Mutating a minibinder against a DUF192 domain-containing protein

The target is a DUF192 domain-containing protein from a Thorarchaeota archaeon.

Target sequence: MKWFEVSYDVENITISRRKLFVLNSVIMIPWARIIRICFLAGDHIKFDEVYIFTDTRLESYVIPMDAYGGLQLWSEIIHRGLFDANLAIKAASASTDELLCWPIEKE

Starting binder sequence: QLESVEVFVDDPDAEVEVREVEDEDGNPALEVTLTDKNGSVTVTFPPDEDGEVHAGVESDDLPYTSAIVRASFEKN

In silico complex, binder last:
Amino acid sequence: MKWFEVSYDVENITISRRKLFVLNSVIMIPWARIIRICFLAGDHIKFDEVYIFTDTRLESYVIPMDAYGGLQLWSEIIHRGLFDANLAIKAASASTDELLCWPIEKE
Amino acid sequence: QLESVEVFVDDPDAEVEVREVEDEDGNPALEVTLTDKNGSVTVTFPPDEDGEVHAGVESDDLPYTSAIVRASFEKN
């Protein structure tokens, strides 16, 4: 069974994963390296997910929104302007599997 | 062996091609090619220990487009 926990400080987001019988893995994502964030809307079965893209690799990081600390992280992402606040309001009522990304144009 | 794939894009005119490939060591991996009118990017994702790929794809060559891929490989 996988468990996701997220936290952050001034410089980094920390993603921790735990299996019942296996040591945690820990990923640190510098806020300054983030170039794009996408929100994928879930439904009654699938949780919403946040995808974080950095300039250090092409693959995103993924955070399911049922992660411990996930809502606090989402609020901080919006506060820092890494995801547009008006788009986040749209995300709250998004249809299943709707994908919303910010910035709309990557520059 | 690849059992299932879901793909999501934020541009309906973009194309995503997915195929099973082998990495340098002969292990299965998922190759994802995302194409829009501005360009194309190809990224290869190894499955995790549960046989799953769960990742987003983007590139500076595709300024308006990102894709999300969820895939499962048969576990052996």
């Amino acid at each position: 069974m996988k468990w996701f926990e997220v936290s952050y400080d001034v410089e980094n987001i920390t993603i921790s994963r735990r299996k019942l019988f296996v040591l945690n893995s820990v990923i640190m994502i510098p806020w300054a390296r983030i170039i794009r964030i996408c929100f994928l809307a879930g439904d009654h079965i699938k949780f919403d997910e946040v995808y974080i893209f950095t300039d250090t690799r092409l693959e995103s990081y993924v955070i399911p929104m049922d992660a411990y600390g996930g809502l606090q992280l989402w609020s901080e992402i919006i506060h820092r302007g890494l995801f547009d606040a008006n788009l986040a309001i749209k995300a709250a009522s998004a249809s299943t599997d709707e994908l919303l990304c910010w910035p709309i144009e990557k520059e | 062996q690849l059992e299932s794939v879901e793909v999501f894009v934020d541009d309906p005119d973009a194309e995503v091609e997915v195929r099973e490939v082998e990495d340098e060591d002969g292990n299965p991996a998922l190759e994802v090619t995302l194409t829009d009118k501005n360009g194309s990017v190809t990224v290869t994702f190894p499955p995790d220990e549960d046989g799953e790929v769960h990742a987003g794809v983007e590139s500076d060559d595709l300024p308006y487009t990102s894709a999300i891929v969820r895939a499962s490989f048969e576990k052996n």

All structures here, and all judgments that a mutation strengthens, weakens or preserves binding, are computed rather than measured.

1. Val9, in the binder's first strand, only grazes target Leu99. What is the verdict on Val9Pro? Neutral, by prediction. Proline grazes the same leucine, suggesting that this position contributes little. New contacts appear elsewhere, including binder Arg70 with target Leu40 and Asp97, but the starting binder remains the parent sequence.

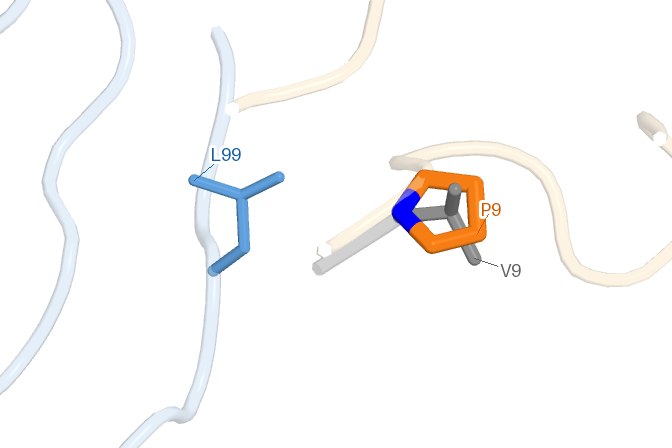
Val9Pro beside target Leu99, with the old side chain gray, the new one orange and the target blue. Throughout, dashed lines are the polar contacts of just the one model drawn; the text counts only contacts that most of the models share.

2. Binder Arg70, in strand 6, forms a salt bridge with target Glu49 but lies near the positive target Lys46. How does Arg70Leu rate as a modification? Beneficial, the prediction says, and it enters the parent sequence. Leucine rests against target Leu40, while binder Glu58 gains a backbone hydrogen bond with target Leu58. In this background, trading a crowded charge for nonpolar contact probably outweighs the lost salt bridge.

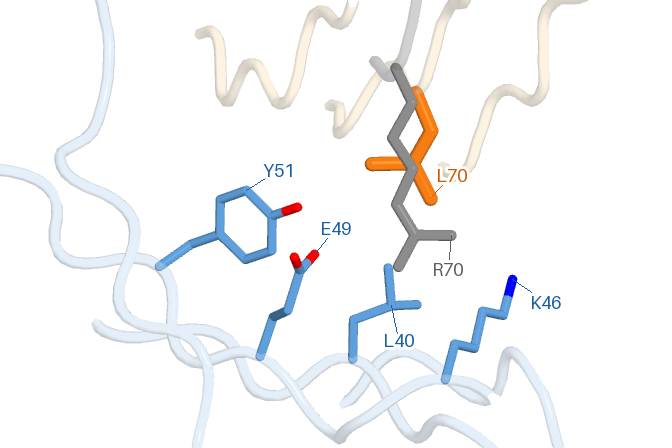
Arg70Leu with target Leu40, Lys46, Glu49 and Tyr51.

3. In binder strand 5, His54 hydrogen-bonds to target Glu49, Gly56 pairs backbones with target Ser60, and Glu58 contacts target Phe53, Leu58 and Lys106. Binder Ile68, in strand 6, lies against target Tyr51 and Leu99. Is binding better after His54Gln/Gly56Ala/Glu58Trp/Ile68Val, or not? No, it is predicted to be far worse. The variant cannot be placed reliably on the target. Added bulk may disrupt the backbone pairing, but no single mutation can be blamed.

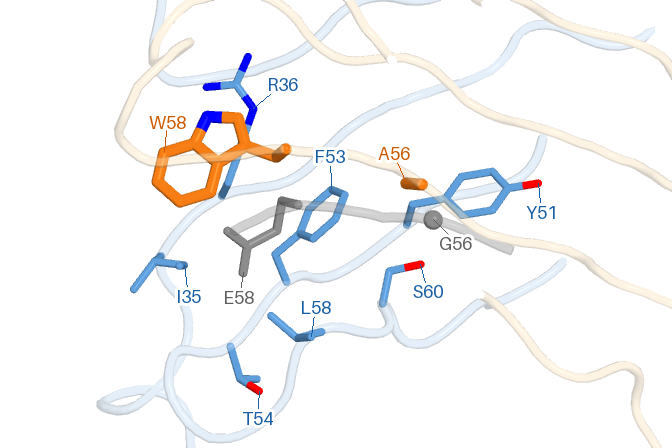
Glu58Trp and Gly56Ala among target residues including Phe53, Leu58 and Ser60.

4. Binder His54 bonds to target Glu49, and nearby Val57 brushes target Phe53 and Leu58. The binder's loop residue Pro63 makes backbone hydrogen bonds with target Arg36 and Lys106, and its Leu70 touches target Leu40. What is the verdict on His54Tyr/Val57Tyr/Pro63Gln/Leu70Arg? Detrimental, as computed. No dependable complex emerges. The tyrosines might crowd strand 5, though the four effects cannot be separated.

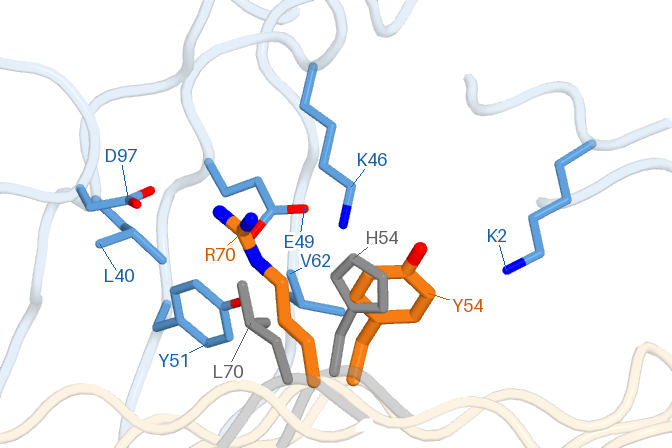
Leu70Arg and His54Tyr near target residues including Leu40, Lys46, Glu49 and Tyr51.

5. Binder His54 offers target Glu49 a hydrogen bond. How does His54Val rate on its own? Very harmful, according to the model, which finds no convincing binding position. Valine's side chain cannot hydrogen-bond. Since the glutamine and tyrosine variants also fare badly, albeit with other mutations, histidine's particular shape and polarity may both matter.

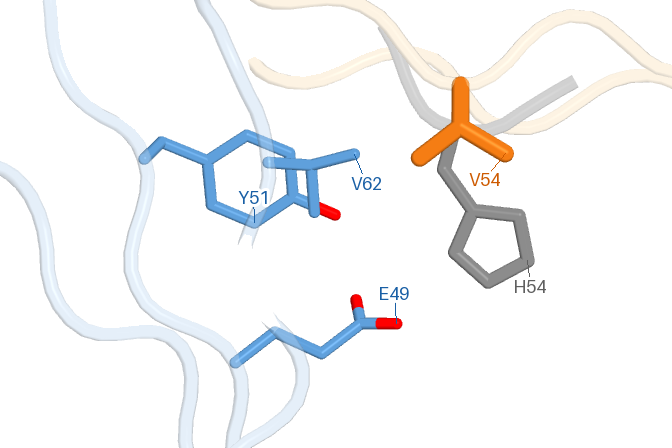
His54Val with target Glu49, Tyr51 and Val62.

6. In binder strand 1, Glu6 pairs with target Lys46 near the like-charged Asp97, and Phe8 covers target Leu40, Asp97 and Leu99. The binder's own Glu49, in a loop, skims target Lys19, while its Tyr64 hydrogen-bonds to target Glu105. Does Glu6Lys/Phe8His/Glu49Phe/Tyr64Phe improve binding? No, predicted binding is much worse, and the docking is uncertain. Reversing the charge beside target Lys46 or weakening the contact around Leu40 could contribute, but neither is isolated.

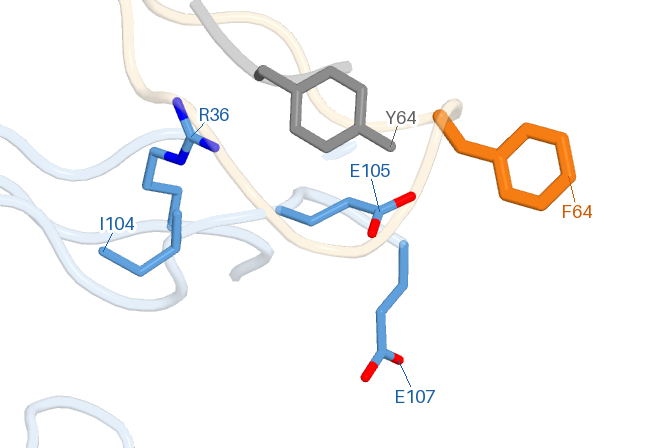
Tyr64Phe, laid onto the parent's pose, with target Arg36, Ile104, Glu105 and Glu107.

7. Binder Ile68 sits against target Tyr51 and Leu99. What is the verdict on Ile68Met? Strongly detrimental in the prediction, with no trustworthy bound structure. Both residues are hydrophobic, so shape is the likely issue: branched isoleucine suits a strand, whereas methionine is longer and more flexible.

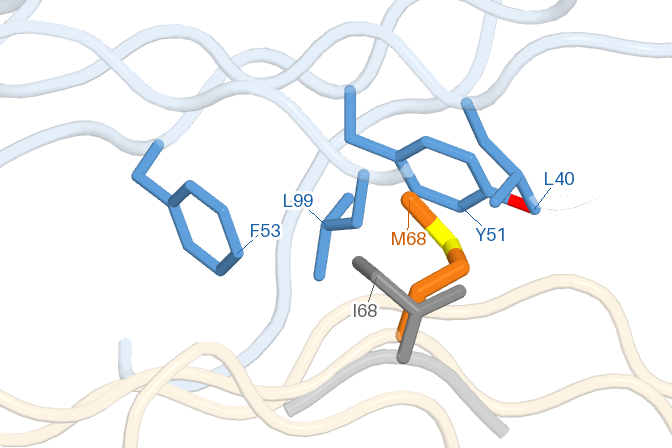
Ile68Met, laid onto the parent's pose, with target Leu40, Tyr51, Phe53 and Leu99.

8. Binder Tyr64, in strand 6, leans on target Glu105 and hydrogen-bonds to it. How does Tyr64Ile rate? Beneficial, as modelled, and it joins Arg70Leu in the parent sequence. The isoleucine backbone hydrogen-bonds to target Arg36, while binder Glu58 gives up its salt bridge with target Lys106 and settles against target Leu58. A smaller, strand-favoring residue may let the binder seat better.

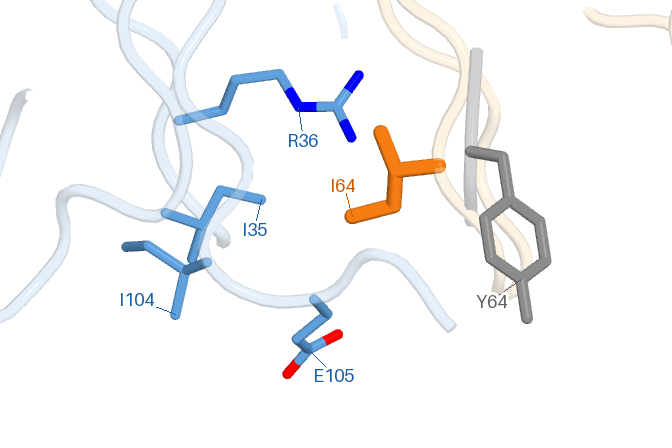
Tyr64Ile with target Ile35, Arg36, Ile104 and Glu105.

9. Binder Phe45, in strand 4, lies against target Glu59. Is binding better after Phe45Tyr, or not? No, it is computed to be far worse, and the binder's placement becomes unreliable. The added hydroxyl may lack room or a bonding partner, but the contacts do not explain so large a loss.

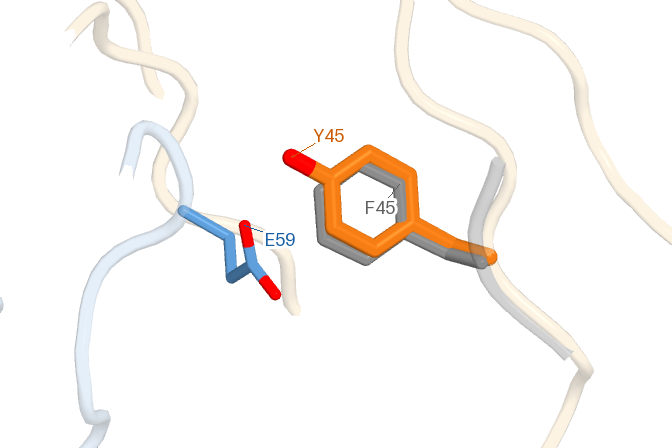
Phe45Tyr, laid onto the parent's pose, beside target Glu59.

10. Binder Asp13 sits in a loop without lasting target contact. What is the verdict on Asp13Asn? Predicted neutral, so it is not kept. Asparagine finds no steady partner either, which suggests that this charge matters little.

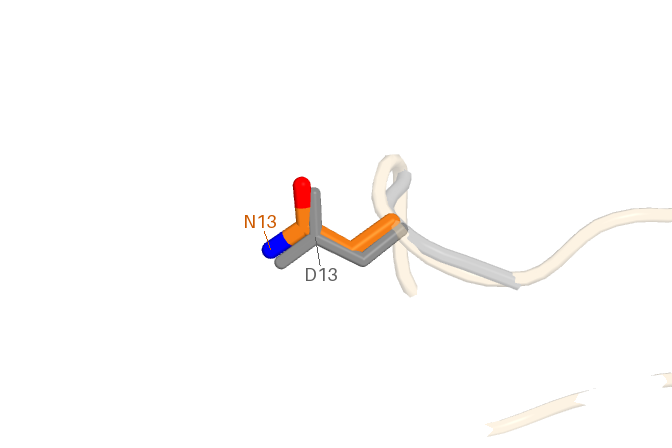
Asp13Asn, with no target residue close enough to draw.

11. Binder Glu58 touches target Phe53 and Leu58 and pairs backbones with the latter. How does Glu58Gln rate? Beneficial, by prediction, and it is carried forward. Glutamine retains those contacts and adds hydrogen bonds to the backbone of target Thr54 and Arg57. The likely reason is that its amide can donate hydrogen bonds to carbonyls, which charged glutamate cannot.

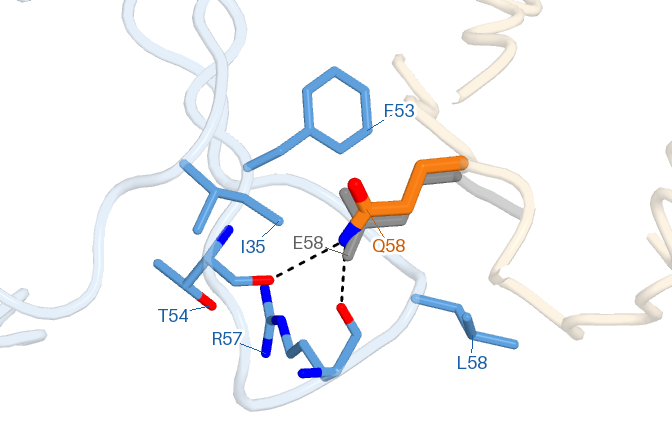
Glu58Gln with target Ile35, Phe53, Thr54, Arg57 and Leu58.

12. Binder Asp60, in a loop, scarcely reaches target Leu58. Does Asp60Arg improve binding? No, predicted binding is about the same, and the parent sequence stands. Arginine does lie against that leucine, but contact from a flexible side chain may be worth little.

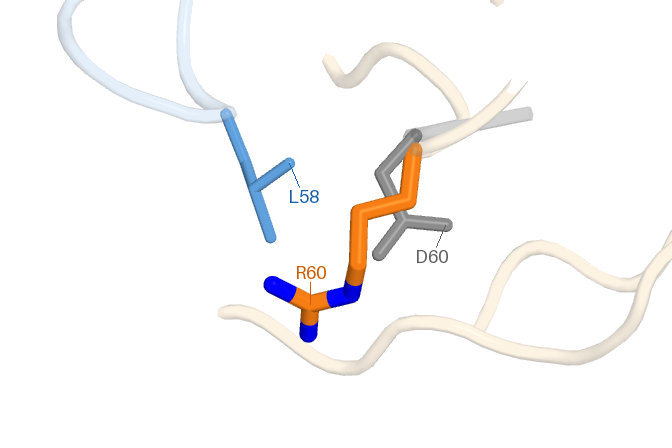
Asp60Arg beside target Leu58.

13. Binder Val9 still makes only glancing contact with target Leu99. What is the verdict on Val9Ser? Neutral in the model, and not adopted. Serine's contact is just as faint. With valine, proline and serine faring alike, the position appears tolerant.

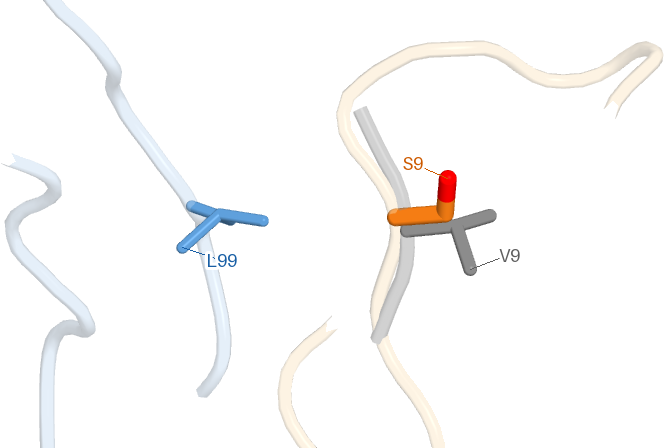
Val9Ser beside target Leu99.

14. Binder Asp13 has no steady partner, and binder Asp60 brushes target Leu58. In strand 6, binder Ser66 hydrogen-bonds to target Arg36 and touches Phe53, while binder Leu70 meets target Leu40 and Lys46. How does Asp13Asn/Asp60Arg/Ser66Val/Leu70Arg rate? Beneficial, as computed, and all four enter the parent sequence. Binder Asn13 and Arg60 add no firm contact. Binder Val66 nestles against target Arg36 and Phe53, and binder Ile64 now presses on target Ile35 and Arg36. The restored Arg70 keeps leucine's contacts and forms a salt bridge with target Asp97, perhaps offsetting repulsion from Lys46. The loop mutations are neutral alone, which points toward strand 6, but no single mutation can be credited.

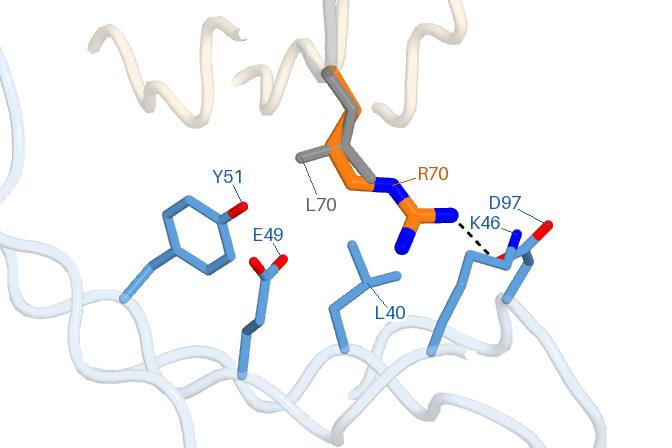
Leu70Arg with target Leu40, Lys46, Glu49, Tyr51 and Asp97.

15. Binder Pro63, just before strand 6, rests on target Glu105. Is binding better after Pro63Thr, or not? No, it is predicted to be worse, so proline stays. Threonine makes a backbone hydrogen bond to target Arg36, but binder Ile64 loses contact with target Ile35, and binder Val66 with target Arg36. Proline's rigidity may help position the strand that follows.

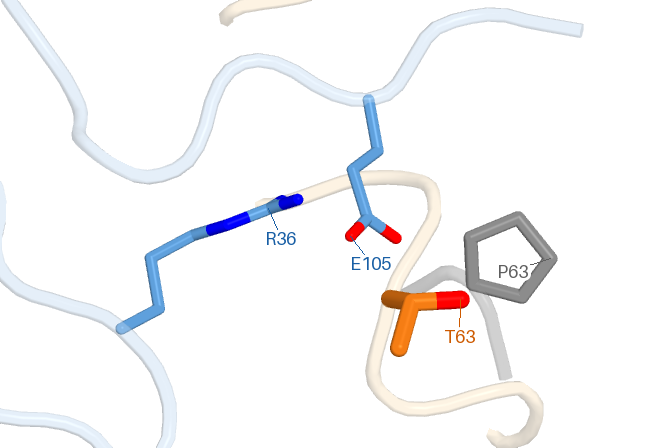
Pro63Thr with target Arg36 and Glu105.

16. Binder Glu6 forms a salt bridge with target Lys46 while lying near the negative target Asp97. What is the verdict on Glu6Gln? Neutral, the prediction says, and glutamate is retained. Glutamine hydrogen-bonds to target Asp97. An attraction and a repulsion disappear together, and the changes plausibly cancel.

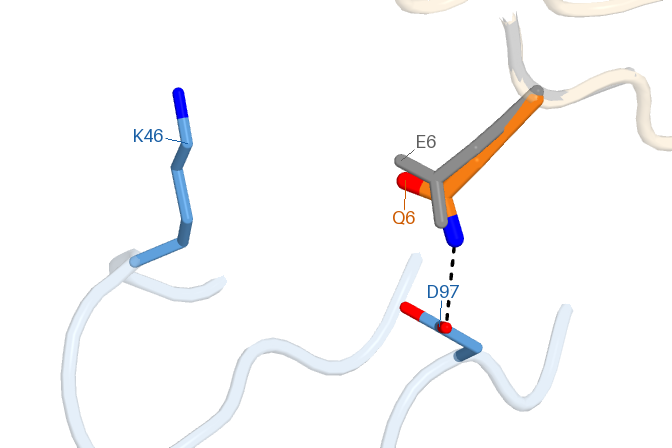
Glu6Gln with target Lys46 and Asp97.

The best design is variant 14, predicted to bind far better than the start. It carries Asp13Asn/Glu58Gln/Asp60Arg/Tyr64Ile/Ser66Val, with position 70 back to its original arginine.

Final binder sequence: QLESVEVFVDDPNAEVEVREVEDEDGNPALEVTLTDKNGSVTVTFPPDEDGEVHAGVQSRDLPITVAIVRASFEKN

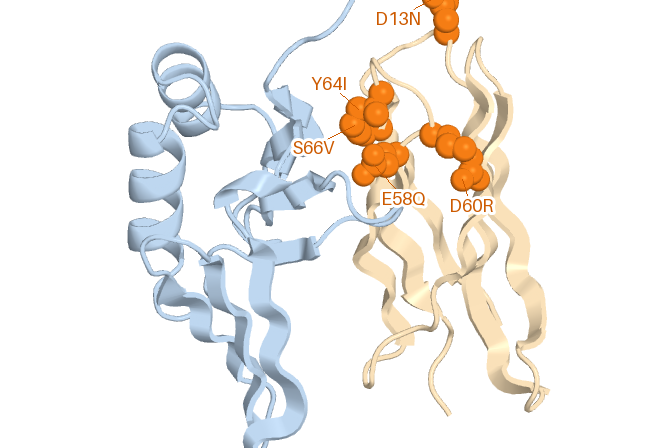
The final complex, with the target pale blue, the binder pale orange and side chains that differ from the start as orange spheres.

The predictions favor a binder whose strand 5 pairs with the backbone of target Leu58 and Ser60, with glycine at 56, a hydrogen-bond-donating glutamine at 58 and histidine at 54 facing target Glu49. Along strand 6, they favor compact, branched side chains at 64, 66 and 68, covering target Ile35, Arg36, Phe53 and Tyr51, although Gly56 and Val66 are never tested alone. Binder position 70 can reach target Leu40 with leucine or arginine, depending on the surrounding sequence, and binder Phe8 covers the same patch.

They weigh against valine at binder position 54, methionine at 68, tyrosine at 45 and threonine in place of Pro63, so even conservative changes at these contacts call for caution. The single mutations tried at binder positions 6, 9, 13 and 60 make little predicted difference.